# Stepwise mutation of a nanobody against the yeast telomeric DNA-binding protein GBP2

The target is GBP2 from Saccharomyces cerevisiae, a protein that binds single-stranded telomeric DNA; the sequence used here may be only one domain of it.

Target sequence: GSHIDETAAKFTEGVNPGGDRNCFIYCSNLPFSTARSDLFDLFGPIGKINNAELKPQENGQPTGVAVVEYENLVDADFCIQKLNNYNYGGCSLQISYARRD

The site is largely greasy with charges around it. The target's L42, P45, I46, F78, K82 and L83 lie in helical segments, its Y86 lies on a strand, and its acidic D75 sits close by. The binder is a nanobody, a single antibody domain that contacts its target mainly through three loops, CDR1, CDR2 and CDR3. Residues are numbered sequentially along each chain.

Starting binder sequence: QVQLQESGGGLVQAGGSLRLSCAASGSGLIISYMGWYRQAPGKEREFVAGISIRGSTDYADSVKGRFTISRDNDTVYLQMNSLKPEDTAVYYCAAIPLGYSRSGSRNRYWGQGTQVTVSS

Backbone model:
């Protein structure tokens, strides 16, 4: 995966929670220690991932936000069903379909 | 945190069958991967079979075609057919919560084991 903040910024820019059903997942309330590789351990067992990125730091602070693109729509459905409110690293994840504003 | 309870072990004659089961319970963790390992006296614990939350399976070469792993939510089953004396071992259930790496044994939970004995 890319470690360039600009790549992650482009993928996550303008992306918000609470979208209509689609292949993009918005996840918030991730532990601040979460690395990009952890996203694949967390979301990968659910289904095939086309891309996953952490929203870059704001004011030196991790955002706790990730955007995940599944290849198949049914896997995005399953992700929300399984992972919304899942306790991960002491944090209750908030997962919904992503929307772009 | 996660507790694993194995059942279904016992004594069976060579060529026979047994079905093991393992139920995971506890702290609300979602189990991404469940599997079976075994340890015969004087030998190291070895992988037998595993299954992911989406149903993808993997088997040790020594059991392919004879053993079938299956899963229903947080309960895993191992159907063992055409059993051989070399299958005699304590069988351990293992579970990896969602978000944990599958590499290494530190990040998984283990059951206490169930004895399988195959007589000739």
């Amino acid at each position: 995966g890319s470690h360039i903040d600009e790549t992650a910024a482009k993928f996550t820019e303008g992306v918000n929670p609470g979208g209509d059903r689609n292949c993009f997942i918005y996840c918030s309330n991730l532990p601040f220690s979460t690395a990009r590789s952890d996203l694949f351990d967390l979301f990968g067992p659910i289904g095939k991932i086309n891309n996953a990125e952490l929203k870059p730091q704001e004011n030196g602070q991790p955002t706790g936000v990730a955007v995940v693109e599944y290849e198949n729509l049914v896997d995005a459905d399953f992700c929300i069903q399984k992972l919304n409110n899942y306790n991960y690293g002491g944090c209750s994840l908030q997962i919904s379909y992503a929307r772009r504003d | 945190q996660v507790q694993l309870q194995e059942s279904g072990g016992g004594l069976v004659q060579a060529g026979g069958s047994l079905r093991l089961s393992c139920a995971a319970s506890g702290s609300g963790l979602i189990i991404s991967y469940m599997g079976w390992y075994r340890q015969a006296p004087g030998k190291e614990r070895e992988f037998v079979a595993g299954i992911s939350i989406r149903g993808s399976t993997d088997y040790a070469d020594s059991v392919k075609g004879r053993f079938t792993i299956s899963r229903d939510n947080d309960t895993v089953y191992l159907q063992m057919n055409s059993l051989k004396p070399e299958d005699t071992a304590v069988y351990y259930c293992a579970a990896i919560p969602l978000g944990y790496s599958r590499s290494g044994s530190r990040n998984r939970y283990w059951g206490q084991g169930t004895q399988v004995t195959v007589s000739s």

In the starting model, the binder's I30 (CDR1) rests against the target's K82 and Y86, and its S32 against P45. In CDR2, I53 covers P45, F78 and K82, while R54 lies over I46 and F78, hydrogen-bonds through its side chain to the backbone of I46, and forms a salt bridge with D75. In CDR3, L98 nestles among L42, P45, L83 and Y86, and its backbone hydrogen-bonds to Y86.

The structures are modelled, and the effects on binding are plausible estimates from a prediction model, not measurements. Whether any of these designs really binds is unknown. Each step below is compared with the running best, which at first is the starting binder.

1. The first step is the CDR1 mutation L29R, and the variant is predicted to bind more weakly. The binder's L29 only grazes the target's Y86 and N87, and the model finds no reliable placement for the arginine. A likely reason is that a charged side chain gains nothing here to repay the loss of a greasy one. The starting binder remains the running best.

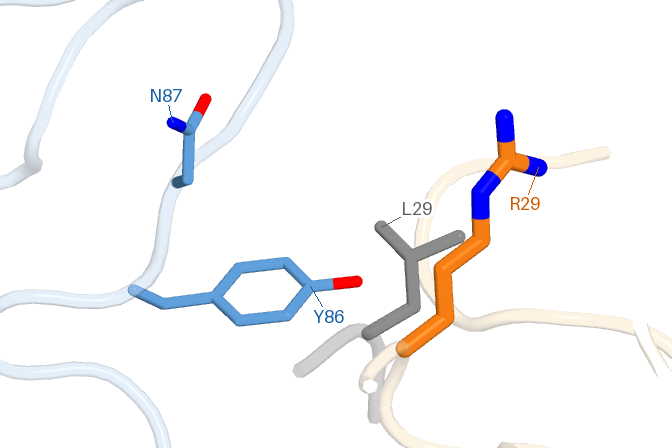
Close-up of L29R with the target's Y86 and N87; the old side chain is gray, the new one orange and the target's residues blue. These views use one predicted model apiece and draw its polar contacts as dashes; the discussion ignores those that don't recur across predictions.

2. The next mutation is R54K in CDR2, and predicted affinity is essentially unchanged. Lysine reproduces all that arginine does: it covers the target's I46 and F78, hydrogen-bonds to the backbone of I46 and keeps the salt bridge with D75. The binder's I30 loses its contact with K82. The shared positive charge and similar length probably explain the tie. R54 stays.

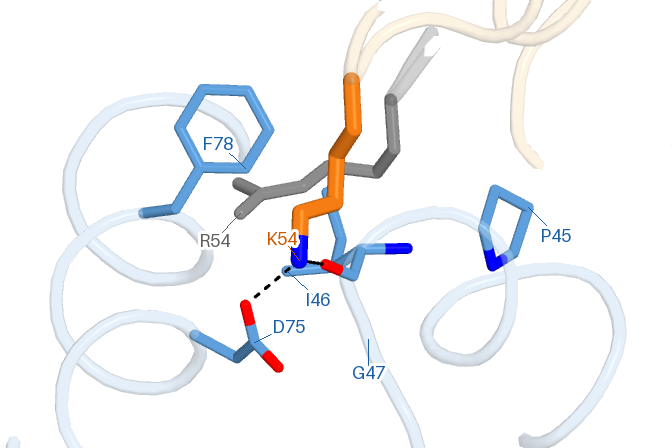
Close-up of R54K with the target's P45, I46, G47, D75 and F78.

3. Step 3 is S101V in CDR3, and the modelled interaction is about as strong as before. The binder's S101 has only a slight contact with the target's D41, whereas V101 rests against it. Elsewhere, the binder's I53 loses its contact with P45. A greasy side chain probably gains little from an acidic neighbor. S101 is kept.

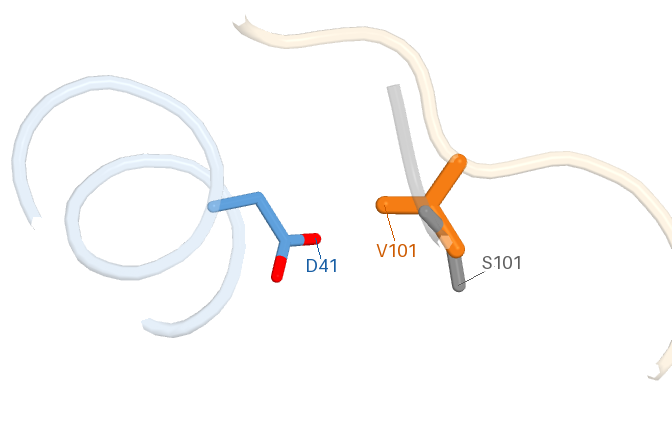
Close-up of S101V with the target's D41.

4. Step 4 is G99S, also in CDR3, and the variant is predicted to bind more tightly. The serine itself does little, touching only the edge of the target's Y88, where G99 had grazed D41, L42 and Y88. The whole pose shifts, however. The neighboring Y100 of the binder now rests on P31 and Y88 and hydrogen-bonds through its side chain to the backbone of S33, while L98 loses L83. The benefit therefore seems to be indirect, through Y100. G99S is carried forward into the running best.

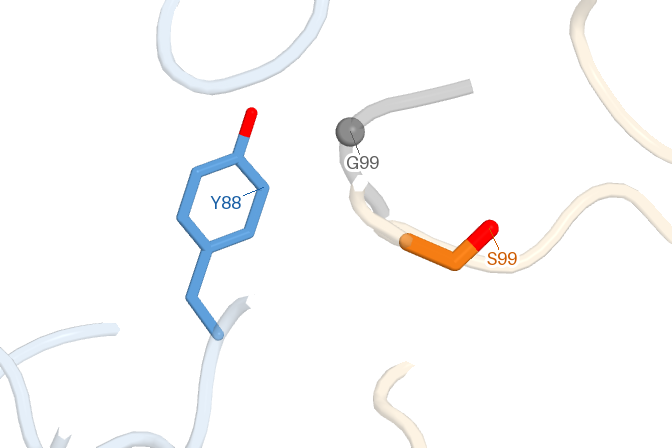
Close-up of G99S with the target's Y88, the old binder laid onto the new pose.

5. Step 5 is Y100S, and the modelled interaction gets weaker. In the running best, the binder's Y100 lies against the target's P31, S33, T34, Y88 and G89. S100 keeps none of that packing and has only a hydrogen bond between its backbone and that of G89. The backbone hydrogen bond to Y86 passes from the binder's I30 to its S99. Serine is probably too small to replace the broad aromatic ring. Y100 remains.

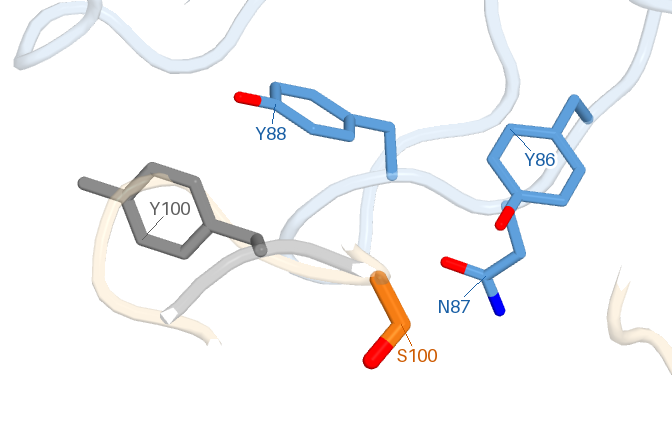
Close-up of Y100S with the target's Y86, N87 and Y88, the old binder laid onto the new pose.

6. Step 6 returns to CDR2 with R54Y, and predicted affinity is much lower. The arginine covers the target's I46 and F78 and pairs with D75; with tyrosine, the model no longer settles on a binding arrangement. Tyrosine is large enough to cover greasy neighbors but has no positive charge for D75, which may be part of the problem. R54 stays in the running best.

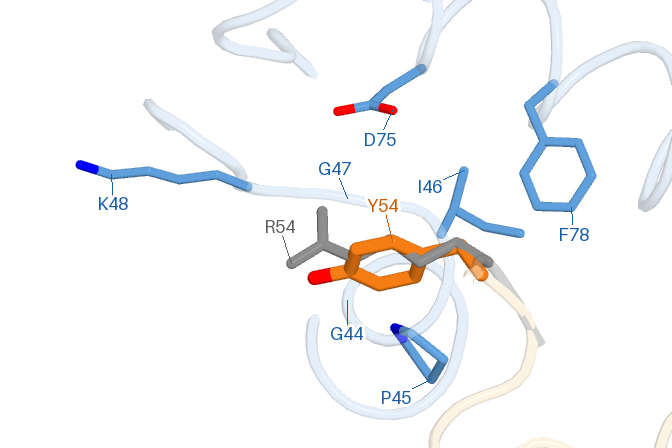
Close-up of R54Y with the target's G44, P45, I46, G47, K48, D75 and F78.

7. Step 7 is L29F in CDR1, and it leaves predicted affinity about where it was. Both the leucine and the phenylalanine merely brush the target's Y86, so exchanging one greasy side chain for another has little to act on. The binder's R106 gains a contact with D41, without visible benefit to the prediction. L29 is retained.

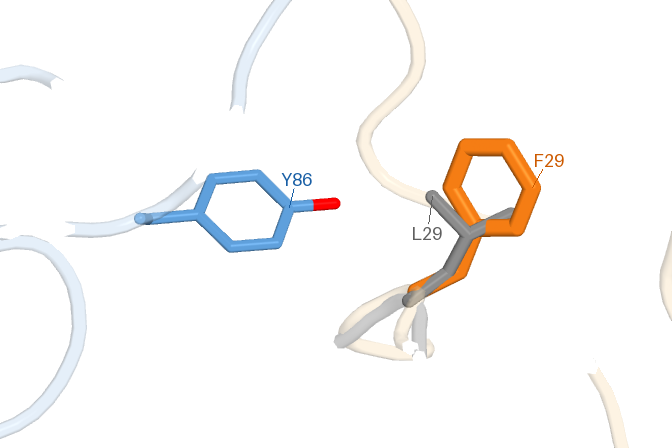
Close-up of L29F with the target's Y86.

8. Step 8 is I30F, and the variant is predicted to bind far more weakly. The binder's I30 rests on the target's K82 and Y86, and its backbone hydrogen-bonds to Y86. With phenylalanine, no dependable pose emerges. Since the replacement is also greasy, its larger size is the likelier difficulty. I30 stays.

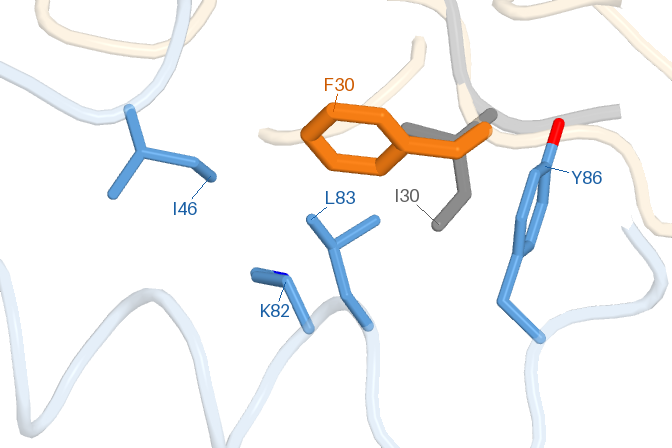
Close-up of I30F with the target's I46, K82, L83 and Y86.

9. Step 9 is L98M in CDR3, and the predicted strength of binding barely moves. The binder's L98 sits against the target's L42, P45 and Y86; M98 exchanges L42 for I46 and keeps the other two, along with the backbone hydrogen bond to Y86. Two greasy side chains of similar size appear interchangeable here. L98 is kept.

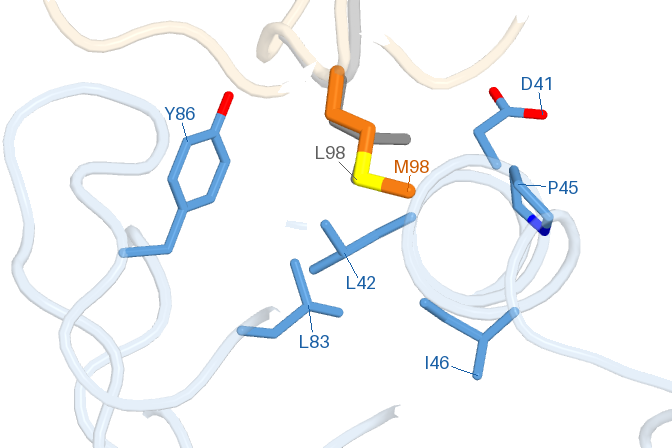
Close-up of L98M with the target's D41, L42, P45, I46, L83 and Y86.

10. Step 10 is R54S, and the modelled interaction becomes much weaker. Serine is too short and uncharged to take over arginine's contacts with the target's I46 and F78 or its salt bridge with D75, and the model loses confidence in how the binder sits. That loss of reach and charge is a plausible cause. The running best keeps R54.

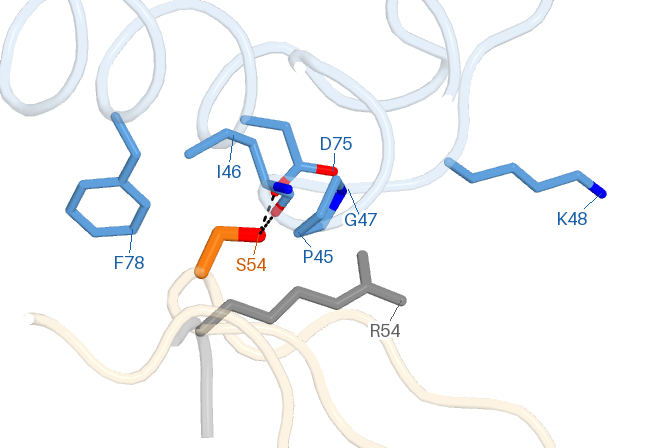
Close-up of R54S with the target's P45, I46, G47, K48, D75 and F78.

11. Step 11 is Y100Q, and predicted affinity is roughly level with the running best. Glutamine gives up the tyrosine's packing and its hydrogen bond to the backbone of S33, leaving a backbone-to-backbone hydrogen bond with the target's G89. Meanwhile the binder's R102 hydrogen-bonds to the backbone of S33 and rests on D38, and S99 replaces I30 in the backbone hydrogen bond to Y86. The new arginine contacts may offset what the ring provided. Y100 is retained.

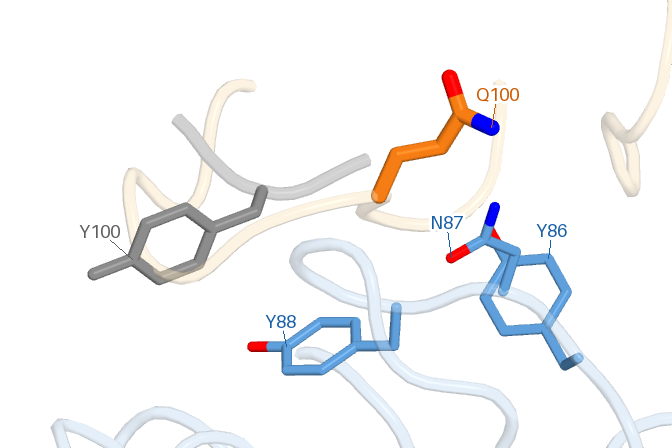
Close-up of Y100Q with the target's Y86, N87 and Y88, the old binder laid onto the new pose.

12. Step 12 is Y100F, and the model again sees no clear difference in binding. Phenylalanine keeps the contacts with the target's P31, S33, T34, Y88 and G89 but cannot make tyrosine's hydrogen bond to the backbone of S33. The binder's R106 gains contacts with D41, while L98 loses P45. The aromatic ring seems to matter more than the hydroxyl, though the arginine may also compensate. Y100 stays.

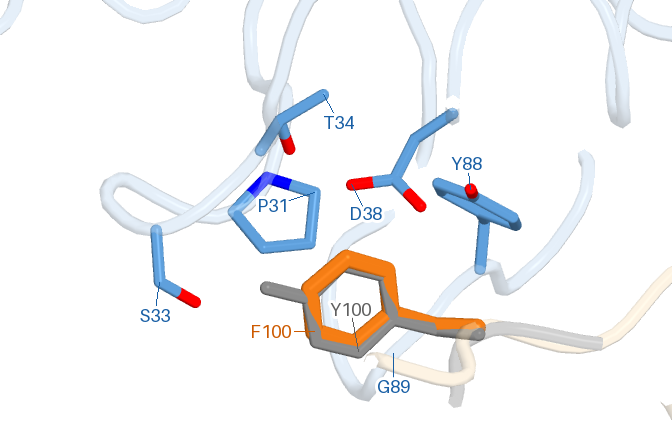
Close-up of Y100F with the target's P31, S33, T34, D38, Y88 and G89.

13. Step 13 is R54E, and predicted binding is far weaker. The mutation replaces a positive side chain that pairs with the target's D75 by a negative one, and the binder's placement becomes uncertain. Repulsion between the two acidic groups is a reasonable explanation. R54 is kept.

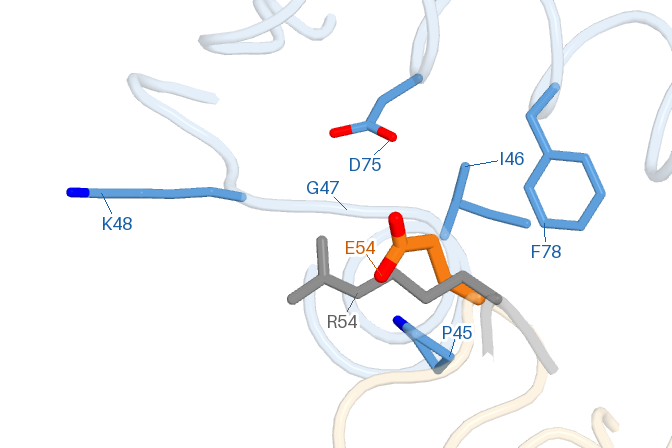
Close-up of R54E with the target's P45, I46, G47, K48, D75 and F78.

14. Step 14 is L29R once more, now alongside G99S, and the variant is predicted to bind more weakly. The arginine finds no lasting partner on the target. The binder's I53 loses P45, and Y100 loses P31 but gains a backbone-to-backbone hydrogen bond with G89. R102 gains a hydrogen bond to the backbone of S33, and S99 takes over I30's backbone hydrogen bond to Y86. As before, a charge in place of a greasy side chain seems poorly suited to this spot. L29 remains.

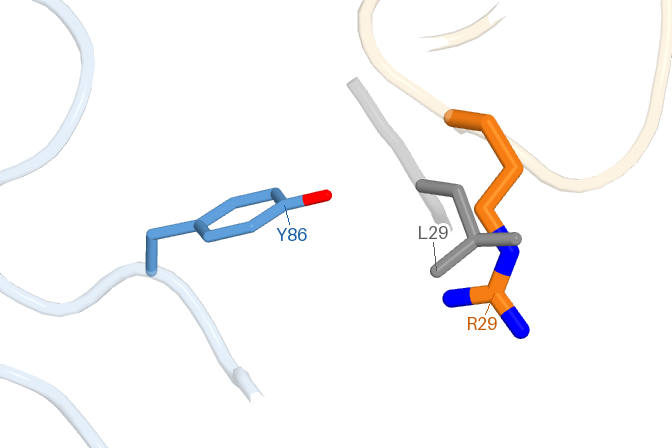
Close-up of L29R, made alongside G99S, with the target's Y86.

15. Step 15 is S32K in CDR1, and predicted affinity is higher. Both the serine and the lysine rest on the target's P45. Elsewhere, the binder's R102 gains S33, while L98 loses P45 and Y100 loses its hydrogen bond to the backbone of S33. These contacts do not clearly explain the gain; a positive charge may suit a region containing the target's acidic D38 and D41, although the lysine shows no salt bridge. The running best now carries G99S/S32K.

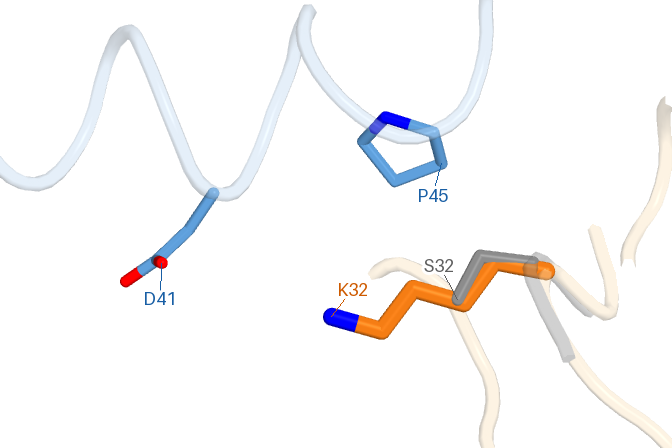
Close-up of S32K with the target's D41 and P45.

16. Step 16 is R54G, and the variant is predicted to bind more tightly. The mutation gives up arginine's cover over the target's I46 and F78, its hydrogen bond to the backbone of I46 and the salt bridge with D75. In return, G54 forms a backbone-to-backbone hydrogen bond with P45, the binder's Y33 and S52 settle against P45, and the S52 side chain hydrogen-bonds to its backbone. I30 loses K82. Having no side chain, glycine may allow this closer approach. The running best becomes G99S/S32K/R54G.

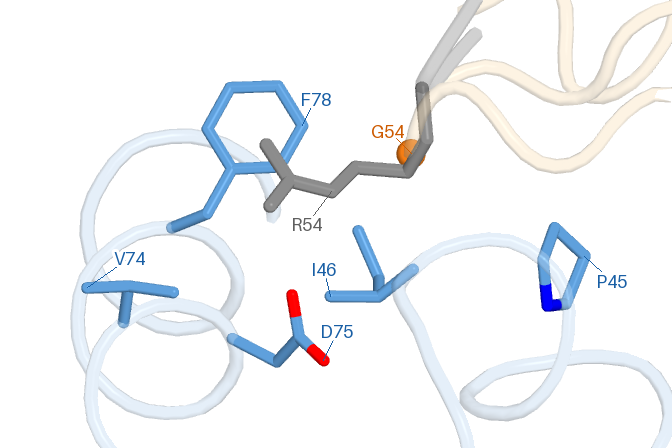
Close-up of R54G with the target's P45, I46, V74, D75 and F78.

17. Step 17 is I30Q, and the modelled interaction weakens severely. The binder's I30 rests on the target's Y86 and hydrogen-bonds to it through its backbone; with glutamine, the model cannot place the binder with confidence. A polar side chain is probably a poor replacement for a greasy one here. I30 stays.

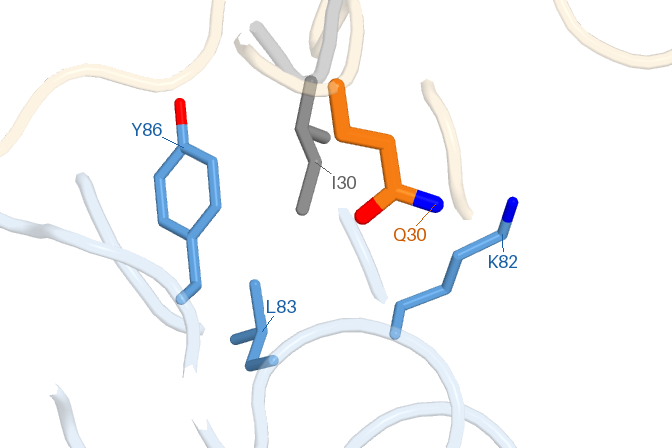
Close-up of I30Q with the target's K82, L83 and Y86, the variant laid onto the earlier design's pose.

18. Step 18 is Y100L, and predicted affinity is lower. In the running best, the binder's Y100 packs against the target's P31, T34, Y88 and G89, and its side chain hydrogen-bonds to S33 and to the backbones of S33 and T34. L100 retains only a backbone-to-backbone hydrogen bond with G89, and S99 replaces I30 in the backbone hydrogen bond to Y86. Leucine is greasy but has neither the ring nor the hydroxyl, which probably accounts for the loss. Y100 is kept.

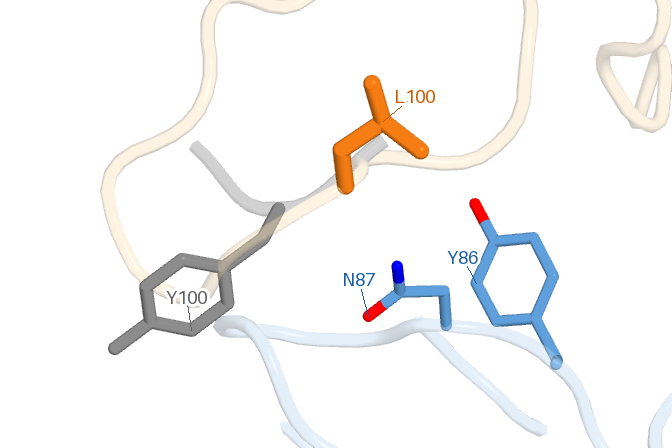
Close-up of Y100L with the target's Y86 and N87, the old binder laid onto the new pose.

19. Step 19 is G28D in CDR1, and predicted binding is effectively the same. Both the glycine and the aspartate only skim the target's Y86, so the added negative charge has little within reach to help or harm. G28 stays.

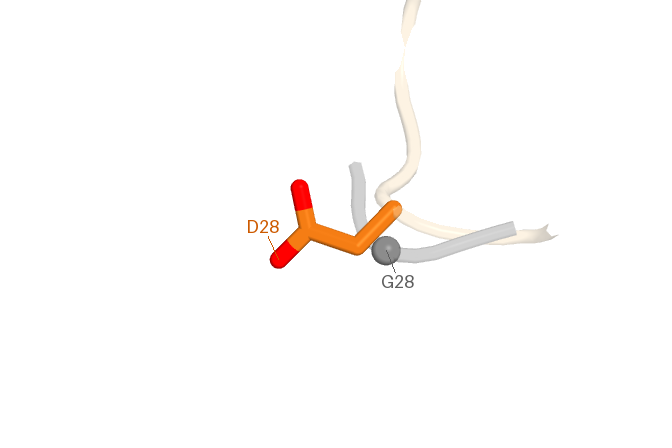
Close-up of G28D, with no target residue close enough to be drawn.

The overall best is therefore the starting binder with S32K, R54G and G99S, and it is predicted to bind far more tightly than the start.

Final binder sequence: QVQLQESGGGLVQAGGSLRLSCAASGSGLIIKYMGWYRQAPGKEREFVAGISIGGSTDYADSVKGRFTISRDNDTVYLQMNSLKPEDTAVYYCAAIPLSYSRSGSRNRYWGQGTQVTVSS

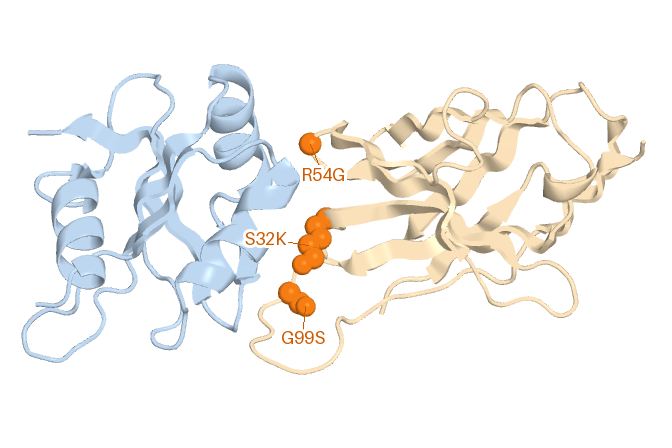
The whole final complex, with the target in pale blue, the binder in pale orange and the side chains that differ from the start as orange spheres.

Taken together, the predictions favor a binder that places greasy side chains over the target's helical face and an aromatic one beside P31 and Y88. In the final model, the binder's I53 covers P45, I46, F78 and K82, while L98 sits against L42 and Y86. Methionine serves about as well as leucine at 98; position 53 was never varied. Position 30 is stricter: isoleucine is favored, and both the larger phenylalanine and the polar glutamine are heavily penalized.

At position 100, the predictions favor an aromatic ring. Phenylalanine matches tyrosine, whereas serine and leucine fall behind. Glutamine also holds level, perhaps because R102 makes up the difference, so the ring is a preference rather than a strict need.

Position 54 depends on how the loop meets P45. Arginine and lysine are equivalent in the starting binder, and tyrosine, serine and glutamate are strongly disfavored once G99S is present. Glycine is favored, but it was tried only after S32K had joined G99S, so its advantage may depend on that setting. Serine's failure shows that merely shrinking the side chain is not a safe rule.

Around the greasy center, positive charge appears useful near the target's acidic residues. In the final model, the binder's R102 and R106 form salt bridges with D38 and D41, though neither arginine was tested by mutation. Lysine at 32 is favored for reasons the contacts leave open, and serine at 99 seems to help mainly through Y100. Position 29, by contrast, tolerates leucine or phenylalanine but not arginine, so a positive charge is best kept away from that edge.